Tuning a nanobody against bacterial adenylate kinase

The starting design was a 112-residue nanobody (VHH) modelled against bacterial adenylate kinase, with each chain numbered sequentially.

Target: MSQPARFRTLLILGAPGSGKGTQGKVLGAIPRFHHLACGDVFRSLDTRTPLGQKFVEYSSRGELVPDDLTVQLWHANINQRVDGHVFKPEIDFLVLDGIPRNVEQAKLMEKDIEVLKVFHLSCPDRTELARRLRKRALKDNRFDDANEAVIQQRFATYEAETKPILDYYAGDRICQIDASQPPAKVLYDIIAGVMTLEAWRDIEKMRV

Starting nanobody: EVQLVESGGGLVQAGGSLRLSCVASGILSTYEFQAWYRQPPGNERDWVATINRENTFYADSVKGRFTVSRDNAKNTLYLQMNSLEPEDTATYYCWDELLEIWGQGTLVTVSS

Predicted complex (target, then binder):
């Protein structure tokens, strides 16, 4: 059997305002880590391909994009990165942010990714998350993050669709990260979790 | 790469109306949030309105006067602005949450 190895993958999950995108970008800037956010897939989407045309059909009708199409688009994107030598599966960890976005996507991706750890950026205090969104709105020019009704809608969507992914993965793969901490301490805790992985220690041995 | 292009700005008298458009060069996911913002001259960018598949949201300063809407077949986001006031003078930008991109802006000037 000559099936390719699954990508060694770290997931970053968290409610809006938890800092998952920031942490993913910073981690991805470190050698041997490759960050891919859901938005990256859609920003580079070629609508002339058969997959791109299928996406257009759903989007133009205002319909939800099926989970299998989303995963196919992601899969095509990451394979282009492999072929272009931007992502090197033999030595890099894949850091995913915003995909899988629900349990069905997580199931569909099982044949392609080996999830080594899920970093759950936890901040149960929704007032603190809202405060953070307001502070980041000024820096990132995303001021709708400061509107209370928009914030509550985003929290509700996360709770209904994305948070259940934590129950899909075995508990020993879940790393709870206190996201109420300063960003540097959050990153420190994430990196500490990475360094406990056998796959990380294997990569370190190859460094000579 | 996907770009957002705003249009429809211009000079209008107080009490007048304008309709702004934001056209994507790529594909917008109608499931995610899109928004209108504005930047008054010499001030910071302020939130105006947000839309997703099911809901619309408005800043208090524009409720009842502005309406955000979307034409999915045309990949176009709209802002209908009625009962314009001089305080509405600003450069108006659209934003897409999924793509995390801004448009270039369109200037609205409301004269008294």
């Amino acid at each position: 059997m000559s099936q390719p190895a699954r990508f060694r993958t770290l997931l970053i999950l968290g409610a809006p305002g938890s800092g998952k995108g920031t942490q993913g970008k910073v981690l991805g800037a470190i050698p041997r880590f490759h960050h891919l956010a859901c938005g990256d897939v859609f920003r580079s989407l070629d609508t002339r391909t058969p997959l791109g045309q299928k996406f257009v059909e759903y989007s133009s009708r205002g319909e939800l994009v099926p989970d299998d199409l989303t995963v196919q688009l992601w899969h095509a994107n990451i394979n282009q990165r492999v072929d272009g030598h931007v992502f090197k599966p033999e030595i890099d960890f894949l850091v995913l942010d915003g995909i899988p976005r629900n349990v069905e996507q997580a199931k569909l991706m099982e044949k392609d990714i080996e999830v080594l750890k899920v970093f759950h950026l936890s901040c149960p205090d929704r007032t603190e998350l809202a405060r953070r969104l307001r502070k980041r709105a000024l820096k990132d020019n995303r001021f709708d993050d400061a509107n209370e009704a928009v914030i509550q809608q985003r929290f509700a969507t996360y709770e209904a669709e994305t948070k259940p992914i934590l129950d899909y993965y075995a508990g020993d793969r879940i790393c709870q990260i206190d996201a109420s901490q300063p960003p540097a301490k959050v990153l420190y805790d994430i990196i500490a979790g990475v360094m406990t992985l056998e796959a990380w220690r294997d990569i370190e041995k190859m460094r000579v | 790469e996907v770009q957002l292009v705003e249009s429809g700005g211009g000079l209008v008298q107080a009490g007048g109306s304008l309709r702004l458009s934001c056209v994507a060069s790529g594909i917008l996911s109608t499931y995610e949030f899109q928004a209108w913002y504005r930047q008054p001259p010499g001030n910071e960018r302020d939130w105006v309105a947000t839309i997703n598949r099911e809901n619309t949201f408005y800043a208090d300063s524009v409720k009842g006067r502005f309406t955000v809407s979307r034409d999915n077949a045309k990949n176009t986001l709209y802002l209908q602005m009625n009962s314009l006031e001089p305080e509405d003078t600003a450069t108006y930008y659209c934003w897409d949450e999924l793509l995390e991109i801004w448009g270039q802006g369109t200037l609205v000037t409301v004269s008294s």

The nanobody's CDR1 ran from target Phe55 and Val56, past Leu64 and Arg101, to the helix carrying Val150, Gln153 and Arg154. CDR2 flanked it, CDR3 reached target Phe42, Arg43 and Arg154, and framework aromatics met the segment from target Asn141 to Asn147. All structures and effects on binding described here were computed predictions, not measurements.

Round 1 made E32W and L98F, which ranked far lower than the start and were dropped. Binder Glu32 had formed a salt bridge with target Arg101, and binder Leu98 had rested against Phe42. The mutant could not be placed reliably, so lost charge pairing and added bulk were only plausible causes.

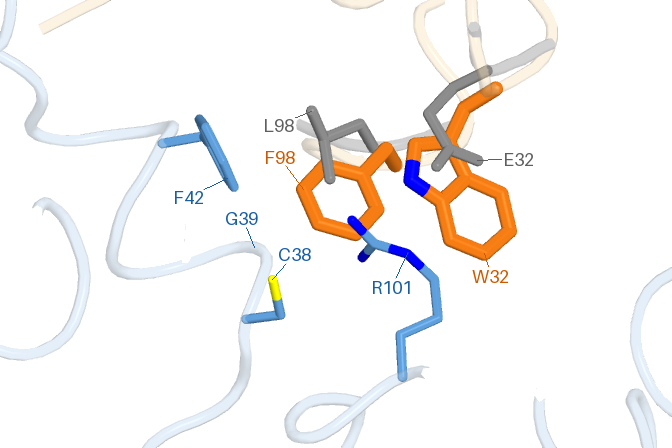
E32W and L98F near target Phe42 and Arg101, with old side chains gray, new ones orange and target residues blue. In every panel, a dashed line is a polar contact in that particular model; the description keeps to bonds found in a majority of the models.

Round 2 brought T30V and Y31R; predicted affinity increased, and this became the current lead. Binder Val30 kept threonine's contact with target Gly62 and added Leu64, a suitable partner for a nonpolar side chain. Binder Arg31, like the tyrosine, lay against Leu64 and Arg101, but also formed a salt bridge with Glu161. That pairing may have offset the nearby positive charge of Arg101.

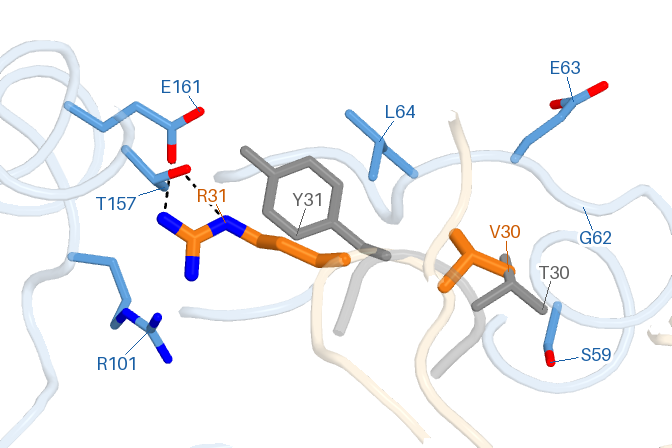
T30V and Y31R near target Gly62, Leu64, Arg101 and Glu161.

In round 3, R31Y with E97D was expected to reduce affinity and was set aside. Binder Tyr31 touched target Leu64 and hydrogen-bonded to the Val65 backbone, but gave up the Glu161 salt bridge. Binder Asp97 preserved glutamate's pairing with Arg154, making the loss of arginine the likelier cause.

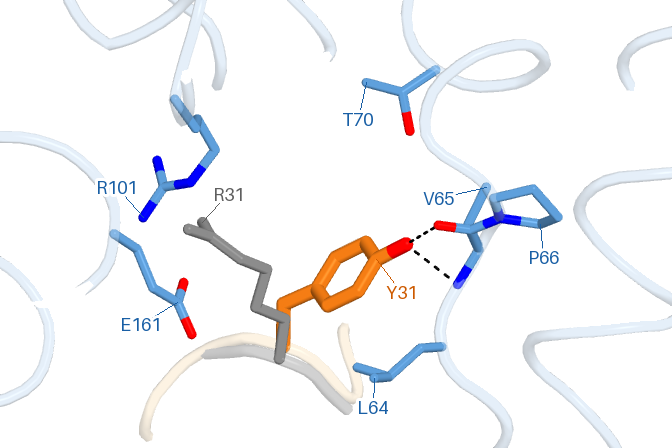
R31Y near target Leu64, Val65, Arg101 and Glu161.

Round 4 tried I27G and L99I, a pair predicted to be roughly neutral and not kept. Binder Ile27 had nestled against target Leu45, Thr47 and Val56, whereas glycine only grazed Phe55 and Ser59. Binder Ile99 retained leucine's contacts with Phe42 and Arg43, including a backbone hydrogen bond. New contacts elsewhere, such as binder Ile101 with Arg43, may have compensated for the losses.

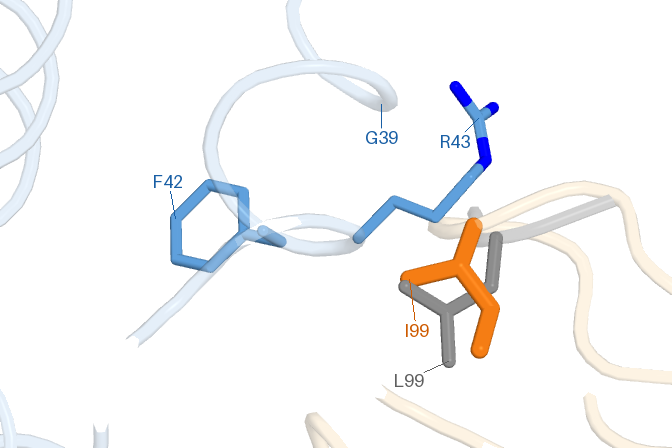
L99I near target Phe42 and Arg43.

F33L and N55Y, in round 5, were predicted to weaken binding greatly and were discarded. Binder Phe33 had covered target Val150, Gln153 and Arg154, while binder Asn55 had only brushed Gln153. No dependable pose emerged to show which mutation mattered.

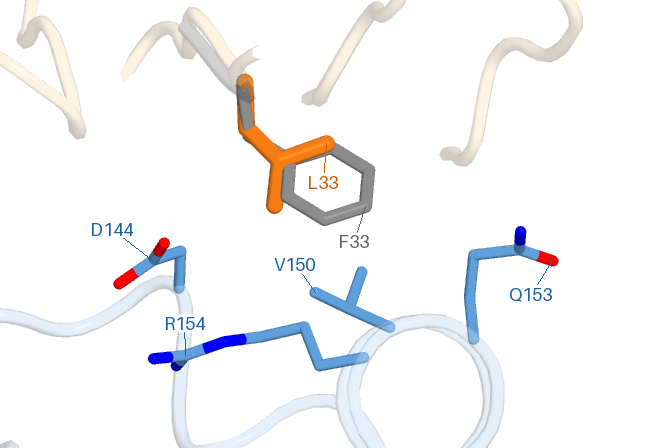
F33L near target Val150, Gln153 and Arg154.

Round 6 paired F33W with E100H; predicted affinity decreased sharply, and the current lead stayed. Binder Trp33 met the same helix residues as phenylalanine, but His100 lost glutamate's salt bridge with target Arg142. Binder Val30 also lost Gly62 and Leu64, and Arg31 lost Glu161, so the larger ring may have nudged CDR1 aside.

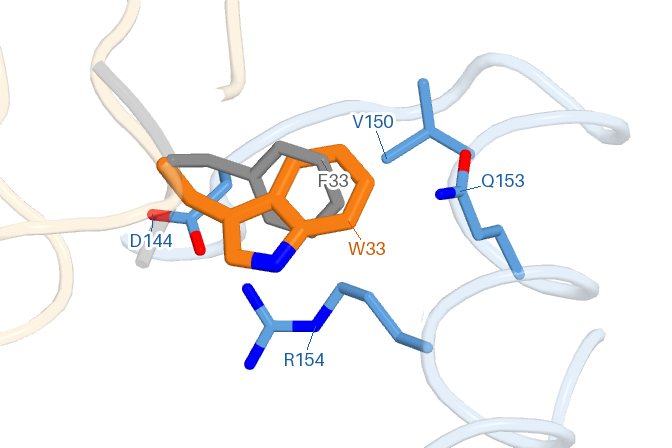
F33W near target Val150, Gln153 and Arg154.

Round 7 introduced V30T and R31G, which ranked lower and were not kept. Binder Thr30 hydrogen-bonded to the target Glu63 backbone but left Leu64, which Gly31 only skimmed. The Glu161 salt bridge disappeared too. Like round 3, this suggested that arginine was useful at position 31.

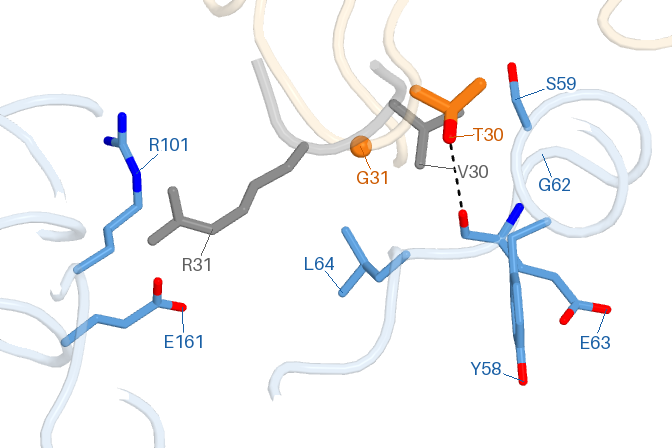
V30T and R31G near target Glu63, Leu64 and Glu161.

Round 8 combined E32D, F57W and E97D, which were expected to enhance affinity and together entered the current lead. Binder Asp32 held the salt bridge to target Arg101 with a shorter side chain. Binder Trp57 lay across Val150 and Gln153, where phenylalanine had covered Ala149 and Val150. Binder Asp97 paired with Arg136 as well as Arg154. Broader ring contact and extra charge pairing could both have helped.

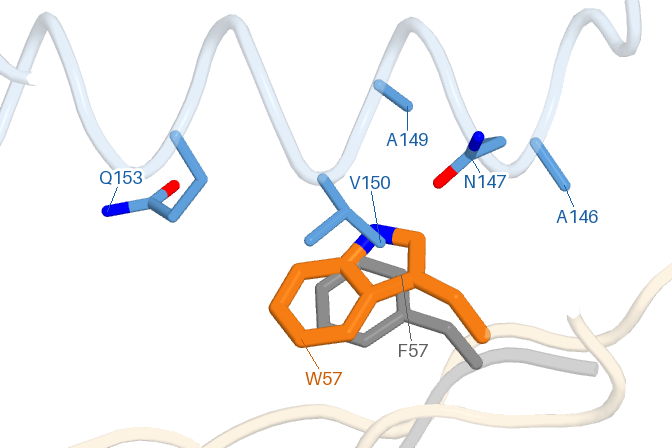
F57W near target Ala149, Val150 and Gln153.

In round 9, I27M and L98Y were predicted to be strongly deleterious and were dropped. Binder Ile27 had sat among target Leu45, Phe55, Val56 and Ser59, and Leu98 against Cys38 and Phe42. The mutant had no trustworthy placement. Together with round 1, this hinted that position 98 had little room for a ring, although neither round tested that alone.

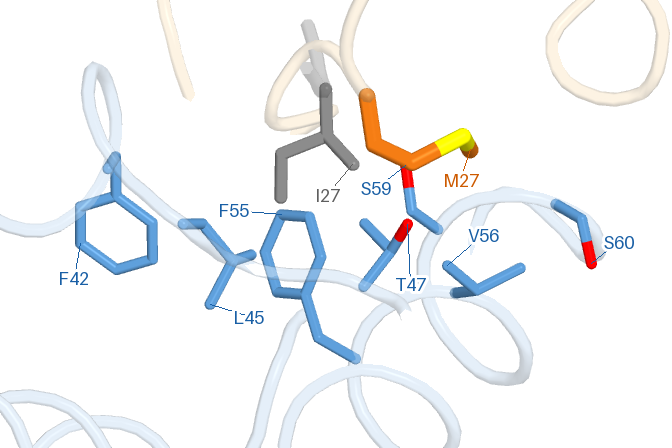
I27M near target Leu45, Phe55, Val56 and Ser59.

With F33M and Y58R in round 10, predicted affinity increased, and both joined the current lead. Binder Met33 kept phenylalanine's contacts with target Val150, Gln153 and Arg154, while binder Trp47 gained Val150. Arg58, like the tyrosine before it, stayed peripheral, near target Ala146. Flexible methionine may have fitted the helix more closely, but the contacts did not clearly explain the gain.

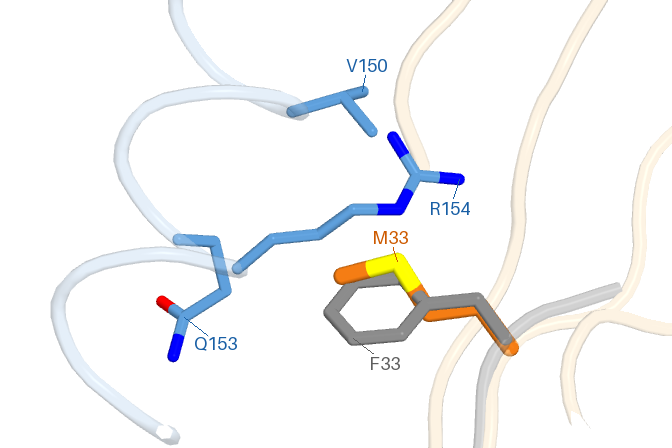
F33M near target Val150, Gln153 and Arg154.

Round 11 made D32E, R58K and L99M, which ranked far lower and were discarded. Binder Glu32 still paired with target Arg101, Met99 kept leucine's contacts with Phe42 and Arg43, and Lys58 lost a faint contact with Ala146. However, binder Arg31 lost the Val65 backbone hydrogen bond and Asp67 salt bridge it had in the current lead. These conservative swaps may therefore have acted through an unchanged residue.

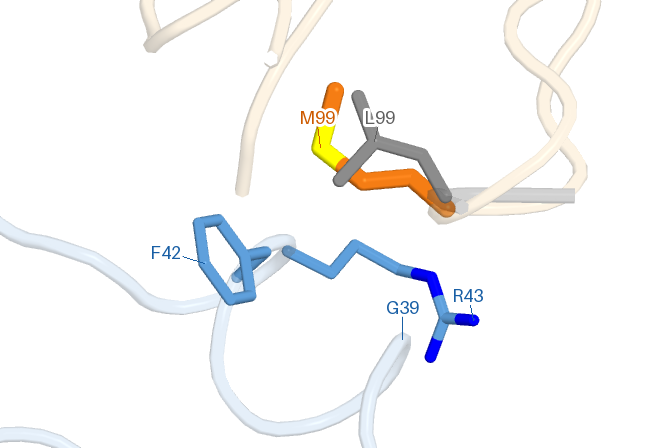
L99M near target Phe42 and Arg43.

Round 12 tested L99I with E100W; the pair was expected to reduce affinity greatly and was not kept. Binder Leu99 had engaged target Phe42 and Arg43, while Glu100 by now only brushed Arg43. No reliable complex was modelled. Because L99I had been tolerated in round 4, suspicion fell on the bulky tryptophan.

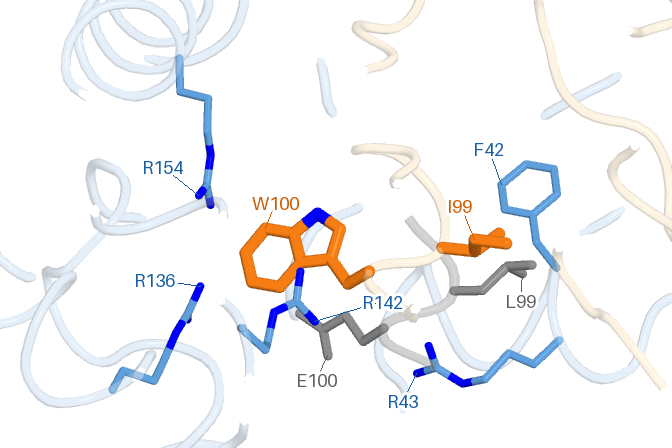
L99I and E100W near target Phe42, Arg43 and Arg142.

R53Q and E100M, in round 13, were predicted to weaken binding markedly and were dropped. Binder Gln53 kept arginine's hydrogen bond to the target Gly62 backbone and its Leu64 contact, and Met100 remained marginal beside Arg43. Yet the nanobody shifted, breaking the bonds from binder Arg31 to Val65 and binder Asp46 to Arg142. Both mutations removed a charge, but local contacts did not explain the movement.

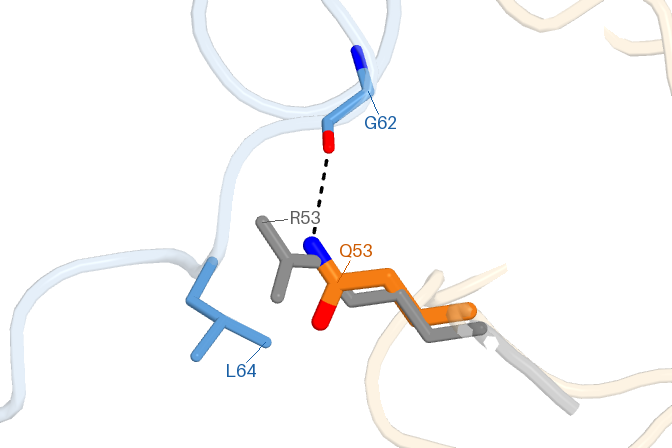
R53Q near target Gly62 and Leu64.

Round 14 combined I27L, L28A and L99G, which ranked far lower and were set aside. Binder Ile27 had covered the patch around target Phe55, while the backbones of Leu28 and Leu99 had hydrogen-bonded to Ser59 and Arg43, respectively. The mutant's position was uncertain. Removing the leucine side chains may have loosened the loops presenting those bonds.

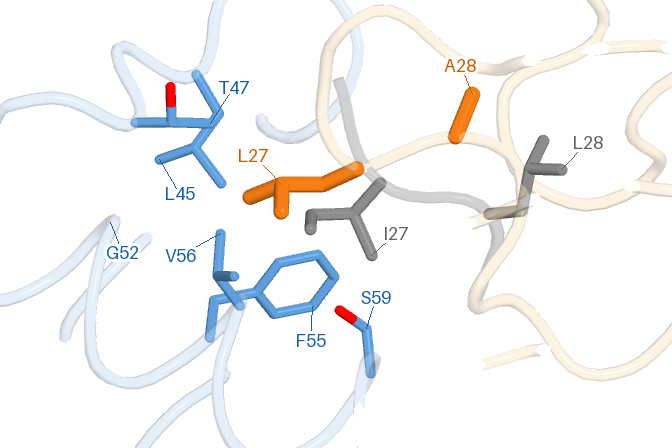
I27L and L28A near target Phe55, Val56 and Ser59.

In round 15, W57T and W95Q were predicted to be highly deleterious and were discarded. Binder Trp57 had covered target Val150 and Gln153, whereas Trp95 had only grazed Arg136. Smaller polar residues may have cost interface surface or support for CDR3, but there was no credible pose to check.

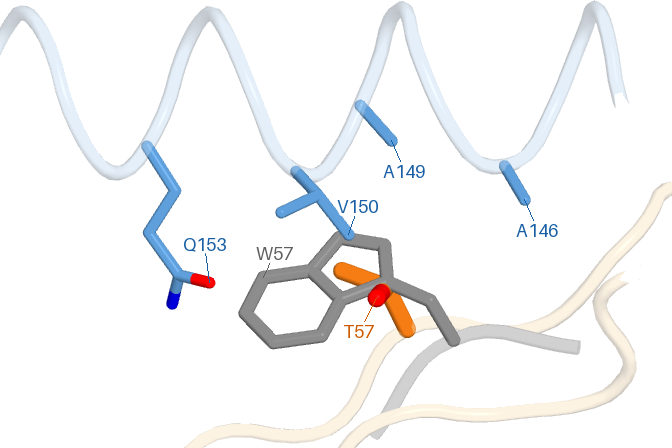
W57T near target Val150 and Gln153.

The best design came from round 10 and carried T30V, Y31R, E32D, F33M, F57W, Y58R and E97D. It ranked far higher than the start, with a confidently predicted interface.

Final nanobody: EVQLVESGGGLVQAGGSLRLSCVASGILSVRDMQAWYRQPPGNERDWVATINRENTWRADSVKGRFTVSRDNAKNTLYLQMNSLEPEDTATYYCWDDLLEIWGQGTLVTVSS

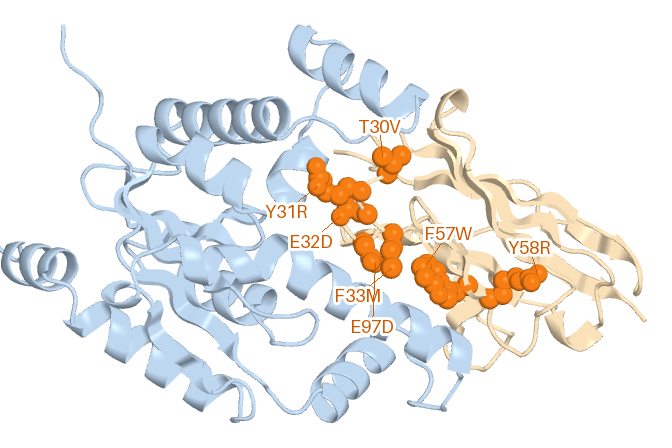
The final complex, with the target pale blue, the binder pale orange and side chains differing from the start as orange spheres.

For this target, the predictions favored nonpolar contact combined with well-placed charges. In CDR1, that meant binder Val30 against target Leu64, Arg31 reaching Asp67 and Glu161, and Asp32 facing Arg101. The target's Val150 helix suited binder Met33 and Trp57, with Asp97 pairing with Arg154. Aliphatic residues at binder 98 and 99 covered target Phe42, while backbone hydrogen bonds from 28 and 99 held Ser59 and Arg43.

The predictions argued against rings at binder 98, leucine or tryptophan at 33, and replacing Arg31 or Glu100. Because mutations always came in groups, these preferences remained inferences rather than single-residue rules.